The starting design was a helical minibinder of 93 residues, set against a DUF4402 domain-containing protein from Cetobacterium. All structures and outcomes here were computed, with effects on binding judged from predicted complexes rather than measured.

Target: MKKILSSLFISIGVLAVAQEEAIMEVKAQVIKPLKVEVTKNIDFGKVVAGSFSRVDGEFKVTGEPGEKYIAYIKELGENSGEGTIEMVNSTDSSIKFPVRAWTDLFNFIPTINSKTGYNYHTVGVDLAVPTTQTPGSYTSNLTMIVRYE

Starting design: SKEDEALALLLAFYKAIGSPPEKAEKLLKEAMEYAKENDPGDVKNLVAKVLTKAIASHPKFDPKAFLKEQGFKSLNEYVEKIAKDIVEAVAAQ

Structure prediction before any mutation:
């Protein structure tokens, strides 16, 4: 006589299961892409050998108001506010002379202006032309790199 | 006060770069006025622009050595401290 054991298993089925769920929120914030443009070129015009002159240039960075970004001059390095660049003769690249370049981006993390959506950044060159420098046209580049932090 | 802290940092900078101390007071006054209508990040940008322009105009000045002596890792940290002090000083008015 073993009729009692089968009735105990019925009560377990009543505890079976409540349905479970969890909600995962999916979020994104779309922000304006960074744009950089030259707003003032550095042009020394005509200079004589042995002269010294100083001219400033300007970049404009546009992006999402209030967002931090990294900006630097490629030729100077990401964490440098100054360095040496080469003025290279346009018809003979072996003819060149070093000059000091600088920027207002020394070891600093700027914020896109919260009202205007842009900032200006100054760059400059101290052009010390050697006394024996070969006459001709000379050029160099200052390239601003920007990214969001 | 927070204003005095910001002024002390700016005075140390202009002394080290060899500029008149009046420039520190002028920048502090300008930045405090600016902070009344502008966000902290914009205040930081203003201060940084003035200080980096001064650094560029003084090639004999060693900004890394100065920042290390003042206990800062970077110009960003230095200017953030100044801008925070200015914003807090204005908020307390």
């Amino acid at each position: 006589m073993k009729k009692i054991l089968s009735s105990l298993f019925i009560s377990i089925g009543v505890l079976a299961v409540a349905q479970e769920e969890a909600i995962m929120e999916v979020k994104a914030q779309v922000i304006k892409p960074l744009k950089v443009e030259v707003t003032k070129n550095i042009d020394f015009g005509k200079v004589v050998a042995g002269s010294f002159s100083r001219v400033d240039g300007e970049f404009k960075v546009t992006g999402e108001p209030g967002e931090k970004y990294i900006a630097y001059i490629k030729e100077l390095g990401e964490n440098s506010g100054e360095g040496t660049i080469e003025m290279v003769n346009s018809t003979d690249s072996s003819i060149k002379f070093p000059v000091r370049a600088w920027t207002d981006l020394f070891n600093f993390i700027p914020t896109i202006n919260s009202k205007t959506g842009y900032n200006y950044h100054t760059v400059g060159v101290d052009l010390a032309v050697p006394t024996t420098q070969t006459p001709g046209s000379y050029t160099s580049n200052l390239t601003m790199i920007v990214r969001y932090e | 006060s927070k204003e005095d802290e910001a002024l002390a940092l700016l005075l140390a900078f202009y002394k080290a770069i060899g500029s008149p101390p009046e420039k520190a007071e002028k920048l502090l006054k300008e930045a405090m006025e600016y902070a009344k209508e502008n966000d902290p990040g914009d205040v930081k940008n203003l201060v940084a622009k003035v200080l980096t322009k001064a650094i560029a105009s003084h090639p004999k000045f060693d900004p890394k050595a100065f920042l290390k002596e003042q206990g800062f890792k970077s110009l960003n940290e230095y200017v953030e401290k100044i801008a925070k002090d200015i914003v807090e000083a204005v908020a307390a008015q």

The binder's helix 3 ran along the target loop from Asp104 to Pro110 and the neighboring strands. Helices 4 and 5 met the same loop around target Phe106 and Phe108. Binder Asp39 and Asp42 hydrogen-bonded to target Ser114, and binder Glu80 formed a salt bridge with target Lys68. Every edit below was made in the binder.

## Candidate 1: Ala48Gly

Ala48, in helix 3, rested against target Phe108. With glycine there, the candidate ranked far higher and became the best design so far. Gly48 only grazed the ring, but binder Val79 now reached it, and binder Lys53 met target Thr122. Removing the methyl group probably let the surrounding helices settle closer.

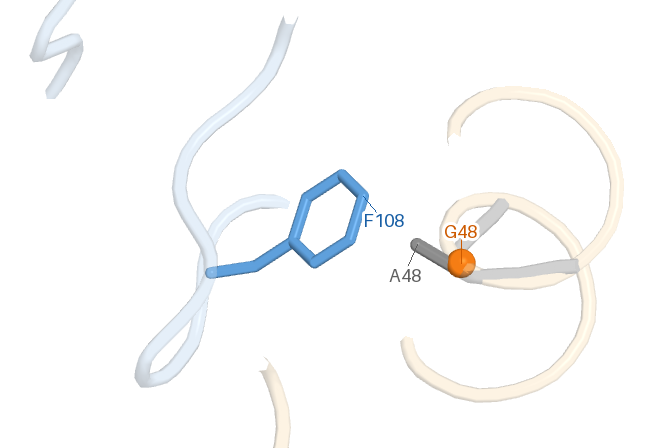
Ala48Gly beside target Phe108, with the old side chain in gray, the new residue in orange and the target in blue. These views use one predicted model apiece and draw its polar contacts as dashes; some don't hold up in repeat predictions, and the text doesn't count them.

## Candidate 2: Asn76Trp

Asn76, in helix 5, made a backbone-to-backbone hydrogen bond with target Asn107 and lay against target Ile109, bonding to its backbone too. Tryptophan was computed to be strongly unfavorable. No reliable placement of the binder emerged, suggesting that the large ring did not fit this polar site.

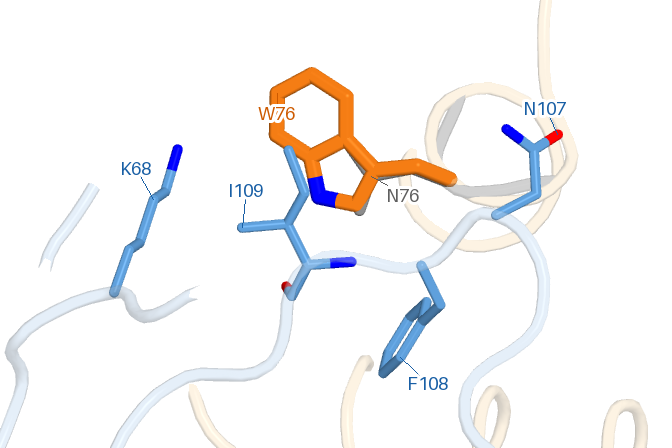
Asn76Trp laid onto the earlier design's pose, with target Lys68, Asn107, Phe108 and Ile109.

## Candidate 3: Asn76Phe

The same asparagine, with its bonds to target Asn107 and Ile109, became phenylalanine. Computed binding went down. The binder adopted a different pose, with Phe76 against target Phe106 and Phe108. Aromatic contact apparently did not make up for the fit of the smaller amide.

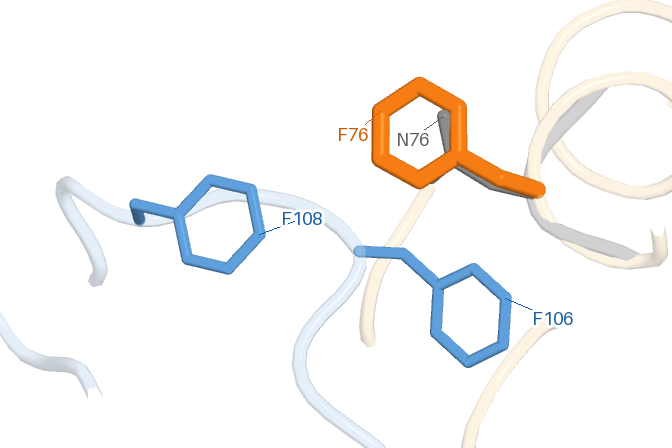
Asn76Phe with target Phe106 and Phe108, the old binder laid onto the new pose.

## Candidate 4: Lys44Ile

Lys44, in helix 3, lay along target Phe108 and hydrogen-bonded to the backbone of target Ile109. The isoleucine candidate ranked far lower. Ile44 kept the ring contact but lost the bond, and the contacts gained with Gly48 disappeared. Lysine probably suits this spot because it combines a long nonpolar stem with a hydrogen-bond donor at its tip.

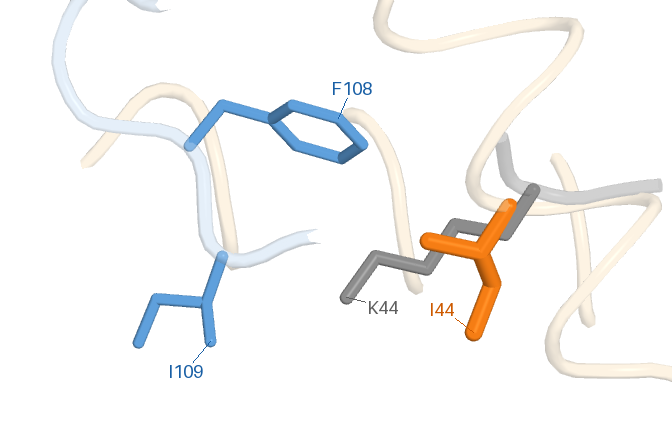
Lys44Ile with target Phe108 and Ile109.

## Candidate 5: Lys44Ile + Pro59Asp

Lys44, the partner of target Phe108 and Ile109, was edited along with Pro59, a loop residue touching target Arg100. Computed binding went down sharply, and the prediction gave no dependable pose. Lys44Ile had been costly alone, so the effect of the aspartate remained unknown.

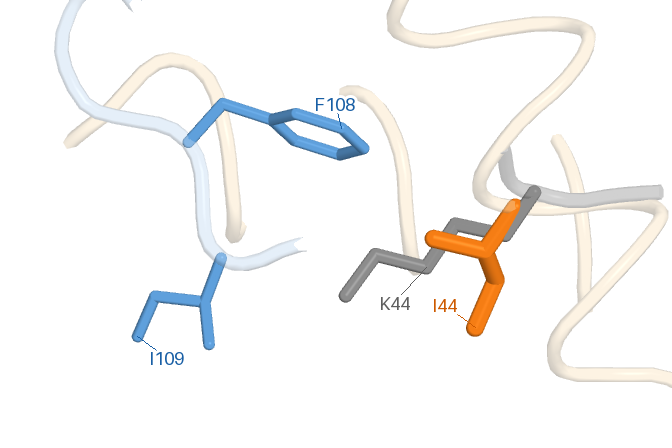
The Lys44Ile edit of this pair, beside target Phe108 and Ile109.

## Candidate 6: Ala56Gln + Pro59Asn

Ala56, in helix 3, sat against target Trp102 and bonded through its backbone to target Arg100, which Pro59 also touched. The pair was computed to be highly unfavorable. Gln56 kept the bond but met target Gly81 instead of Trp102, and Asn59 found no lasting partner. Binder Lys64 and Leu75 lost target Phe106 and Asn107, respectively. Either added bulk or a looser loop may have shifted the binder.

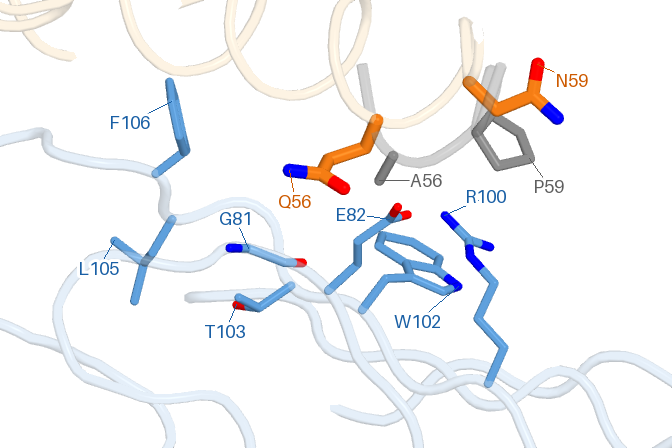
Ala56Gln + Pro59Asn among target residues including Gly81, Arg100 and Trp102.

## Candidate 7: Lys64His + Ser74Asn

Lys64, in helix 4, leaned on target Phe106, while Ser74, in a loop, just brushed target Asn107. This candidate ranked lower. Both new residues kept those contacts, but binder Leu75 lost its hydrogen bond and packing with Asn107. One of the edits may have disturbed the start of helix 5.

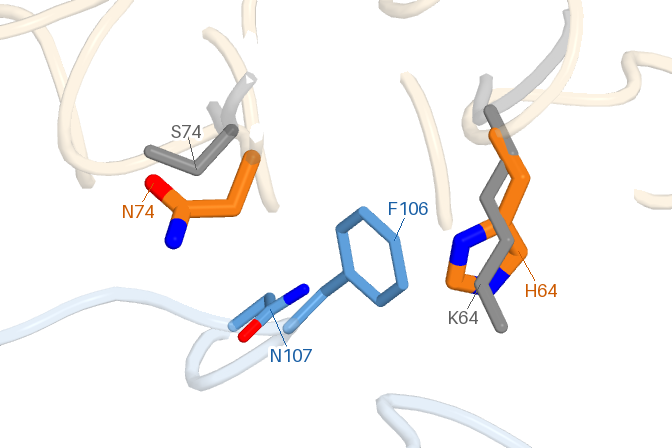
Lys64His + Ser74Asn with target Phe106 and Asn107.

## Candidate 8: Lys44Tyr + Leu75Ser

Lys44 held target Phe108 and Ile109, and Leu75, in helix 5, covered target Phe106 and Asn107. Replacing both sent computed binding far down. The binder could not be placed with confidence, plausibly because both grips on the target loop changed at once.

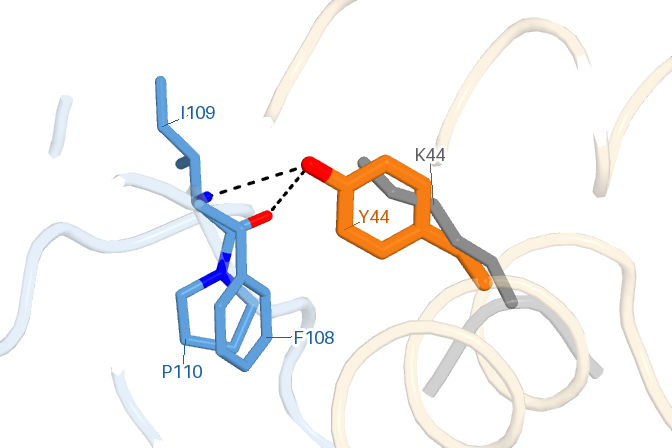
Lys44Tyr with target Phe108, Ile109 and Pro110.

## Candidate 9: Glu37Lys + Asn76Glu

Glu37, in helix 2, bonded through its backbone to target Lys115, and Asn76 bonded to target Asn107 and Ile109. The candidate ranked much lower. Those bonds survived, and only binder Lys64's contact with target Phe106 was lost, so the contacts hardly explain the drop. Charge may have mattered, since one edit put a lysine near target Lys115 and the other an acid beside the target backbone.

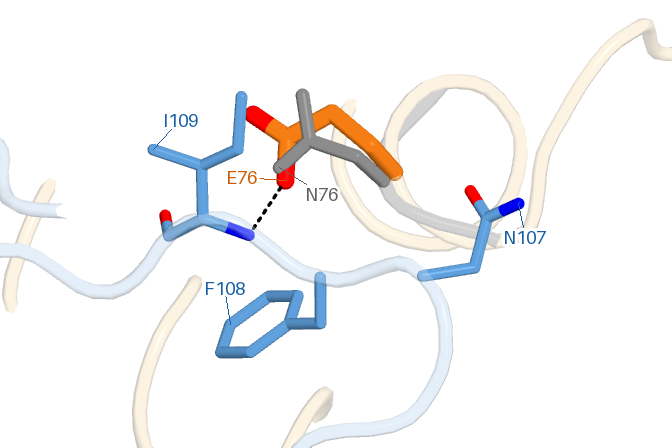
Asn76Glu with target Asn107, Phe108 and Ile109.

## Candidate 10: Asp42Leu + Ser74Thr

Asp42, in helix 3, touched target Asn113 and hydrogen-bonded to both the backbone and side chain of target Ser114. Ser74 skimmed target Asn107. The edits were computed to be very unfavorable. Leu42 still touched Asn113 and Thr74 still skimmed Asn107, but the Ser114 bonds were gone, and binder Lys64 and Leu75 lost contacts with the target loop. Leucine's inability to accept those bonds is a likely cause, though it was not tested alone.

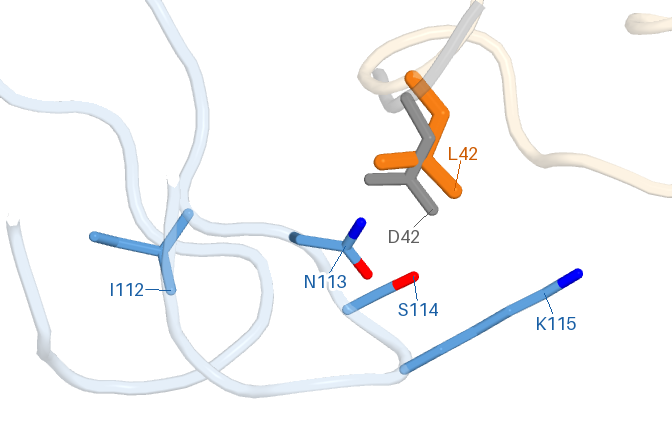
Asp42Leu with target Ile112, Asn113, Ser114 and Lys115.

## Candidate 11: Lys44Met + Thr52His

Thr52, in helix 3, rested on target Asp104 and bonded to its backbone, while Lys44 engaged target Phe108 and Ile109. Computed binding fell steeply, and no trustworthy pose was found. Methionine lacks lysine's donor and histidine may have crowded the loop, but the two effects could not be separated.

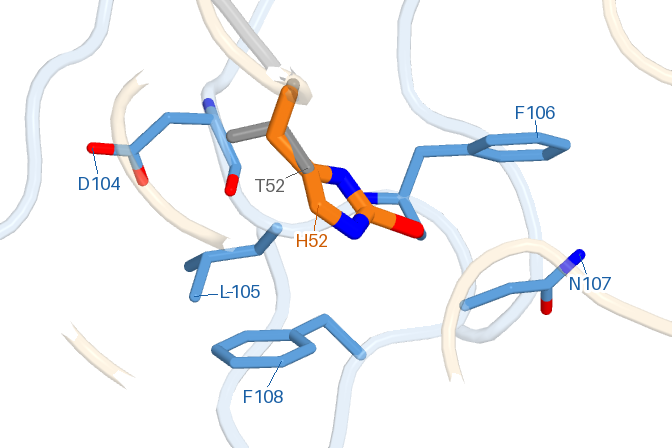
Thr52His beside target Asp104 through Phe108.

## Candidate 12: Thr52Asn + Ser57Asn

Thr52 was bonded to target Asp104, and Ser57, farther along helix 3, scarcely reached target Arg54. With asparagine at both, the candidate ranked far higher and became the best design so far, carrying both edits forward with Gly48.

Asn52 bonded to the backbones of target Asp104 and Phe106 and nestled against them and Leu105. Asn57 hydrogen-bonded to target Arg54. Binder Lys53 also gained target Trp102, and binder Leu67 gained target Phe106. An amide can both donate and accept hydrogen bonds, which probably suited these polar partners, although neither edit can be credited alone.

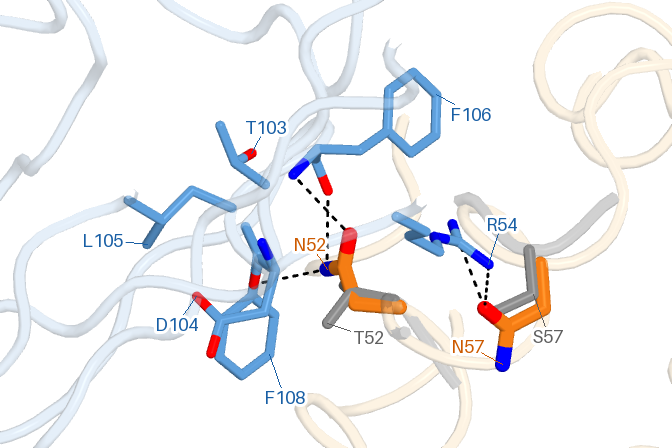
Thr52Asn + Ser57Asn with target residues including Arg54, Asp104, Leu105 and Phe106.

## Candidate 13: Asn52Ala + Ala56Met

Asn52 spanned target Asp104 to Phe106. Ala56 touched target Trp102, its backbone now bonded to both target Arg54 and Arg100. The pair was computed to be strongly unfavorable. Ala52 kept only a contact with Asp104, and Met56 added target Gly81 and Phe106 but lost the Arg54 bond. Extra nonpolar contact apparently could not replace the missing hydrogen bonds.

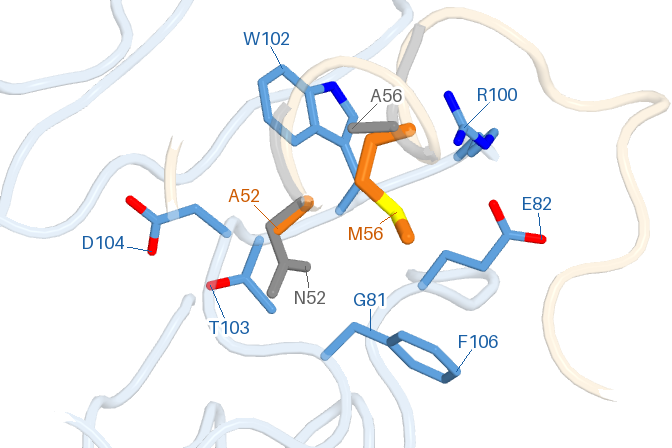
Asn52Ala + Ala56Met with target residues including Gly81, Trp102, Asp104 and Phe106.

## Candidate 14: Lys49Leu + Ala56Tyr

Lys49, in helix 3, bonded to the backbone of target Tyr120, and Ala56 sat among target Arg54, Arg100 and Trp102. Computed binding went down. Leu49 traded its bond for contact with target Phe108. Tyr56 spread over target Arg54, Asp56, Trp102 and Gly124 and bonded to that aspartate, but the links to target Arg100 were lost. The new contacts seemingly counted for less than those given up.

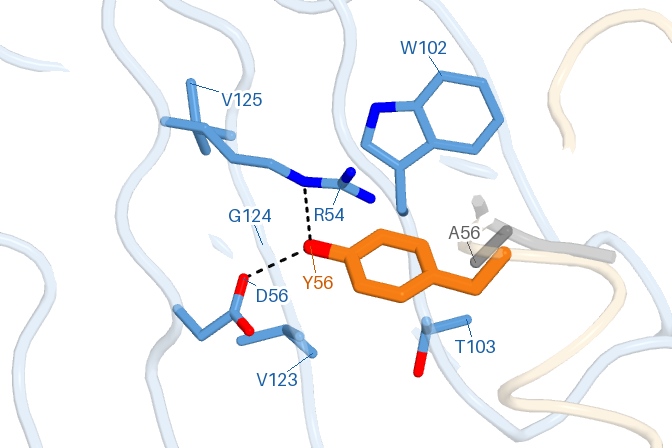
Ala56Tyr with target residues including Arg54, Asp56, Trp102 and Gly124.

## Candidate 15: Lys73His

Lys73, in a loop, had only a glancing contact with target Asn107. The histidine candidate ranked about the same and was not carried forward. His73 was equally peripheral, which probably explains the lack of change.

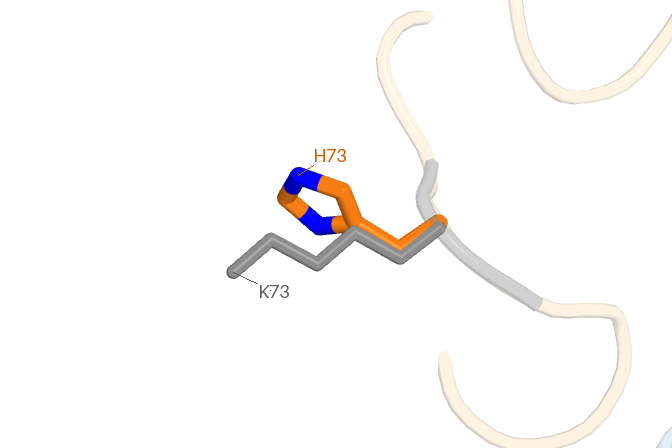
Lys73His, with no target residue near enough to be drawn.

## Candidate 16: Ala56Leu + Pro63Ile

Ala56 lay against target Trp102, and Pro63, in helix 4, against target Phe106. This candidate ranked far lower. Both contacts persisted, but Leu56 lost the backbone bonds to target Arg54 and Arg100, and binder Asn57 also let go of Arg54. The larger leucine may have lifted this end of helix 3, though losing the proline could have contributed.

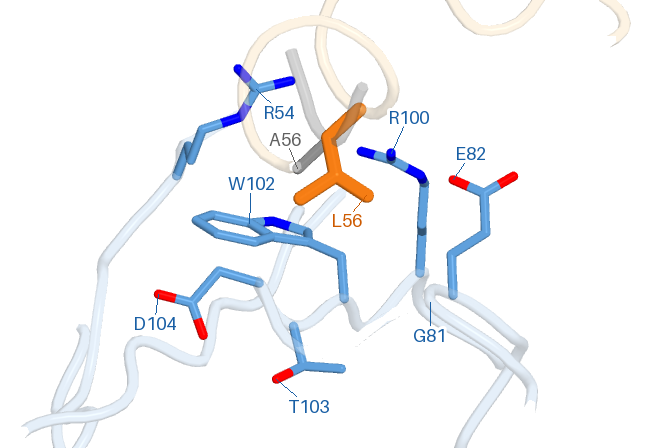
Ala56Leu with target residues including Arg54, Arg100 and Trp102.

## Candidate 17: Lys44Arg + Asn52Met

Lys44 bonded to the target backbone at Ile109, and Asn52 did so at Asp104 and Phe106. Computed binding dropped greatly. Arg44 kept lysine's contacts, remained near the like charge of target Lys68 and added a bond to target Thr111. Met52 covered the loop without hydrogen-bonding to it, and binder Ile55 and Leu67 lost target Phe106. This points to position 52, without isolating it.

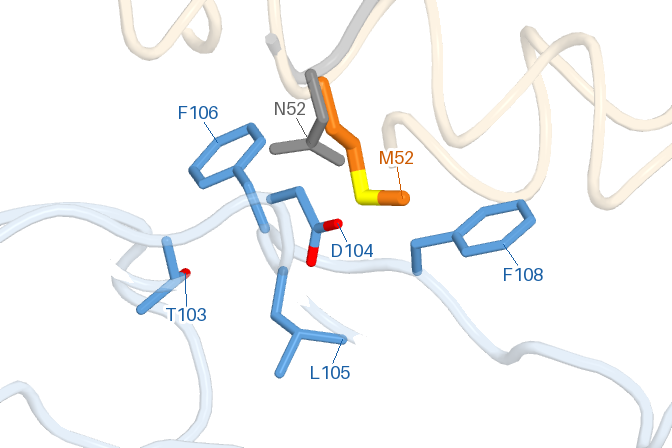
Asn52Met with target residues including Asp104, Leu105, Phe106 and Phe108.

## The resulting design

The overall best was candidate 12, carrying Ala48Gly + Thr52Asn + Ser57Asn. It ranked far higher than the starting design, and its interface was predicted with confidence.

Final design: SKEDEALALLLAFYKAIGSPPEKAEKLLKEAMEYAKENDPGDVKNLVGKVLNKAIANHPKFDPKAFLKEQGFKSLNEYVEKIAKDIVEAVAAQ

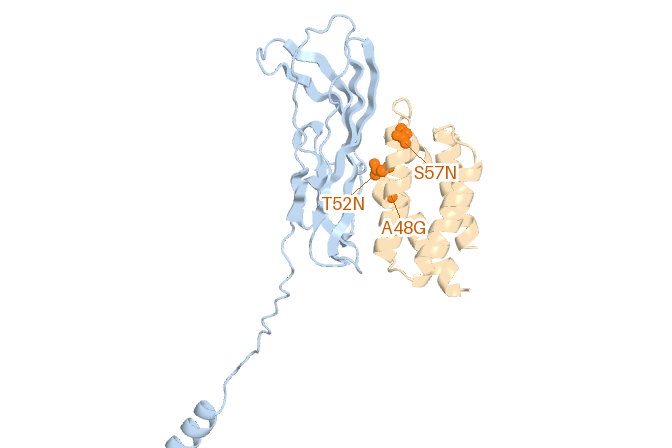
The whole final complex, with the target in pale blue, the binder in pale orange and the side chains that differ from the start as orange spheres.

## What this target wants from a binder

The predictions favored a binder that hydrogen-bonds to the backbone of the target's Asp104 to Pro110 loop while enclosing its phenylalanines. Binder Ile55, Pro63, Lys64, Leu67 and Leu75 surrounded target Phe106, and binder Lys44, Asn76 and Val79 surrounded target Phe108.

Single edits supported glycine at binder position 48 to leave room for that ring, a long donor side chain such as lysine at 44, and a compact amide at 76. Paired edits suggested, less directly, asparagines at 52 and 57, aspartate at 42 facing target Ser114, and a small alanine at 56 against target Trp102.

The predictions disfavored aromatic rings at 76 and every combination that enlarged residue 56. They also consistently went against candidates that exchanged a hydrogen-bonding side chain for a nonpolar one at 42, 44, 49 or 52, even when the replacement gained new packing.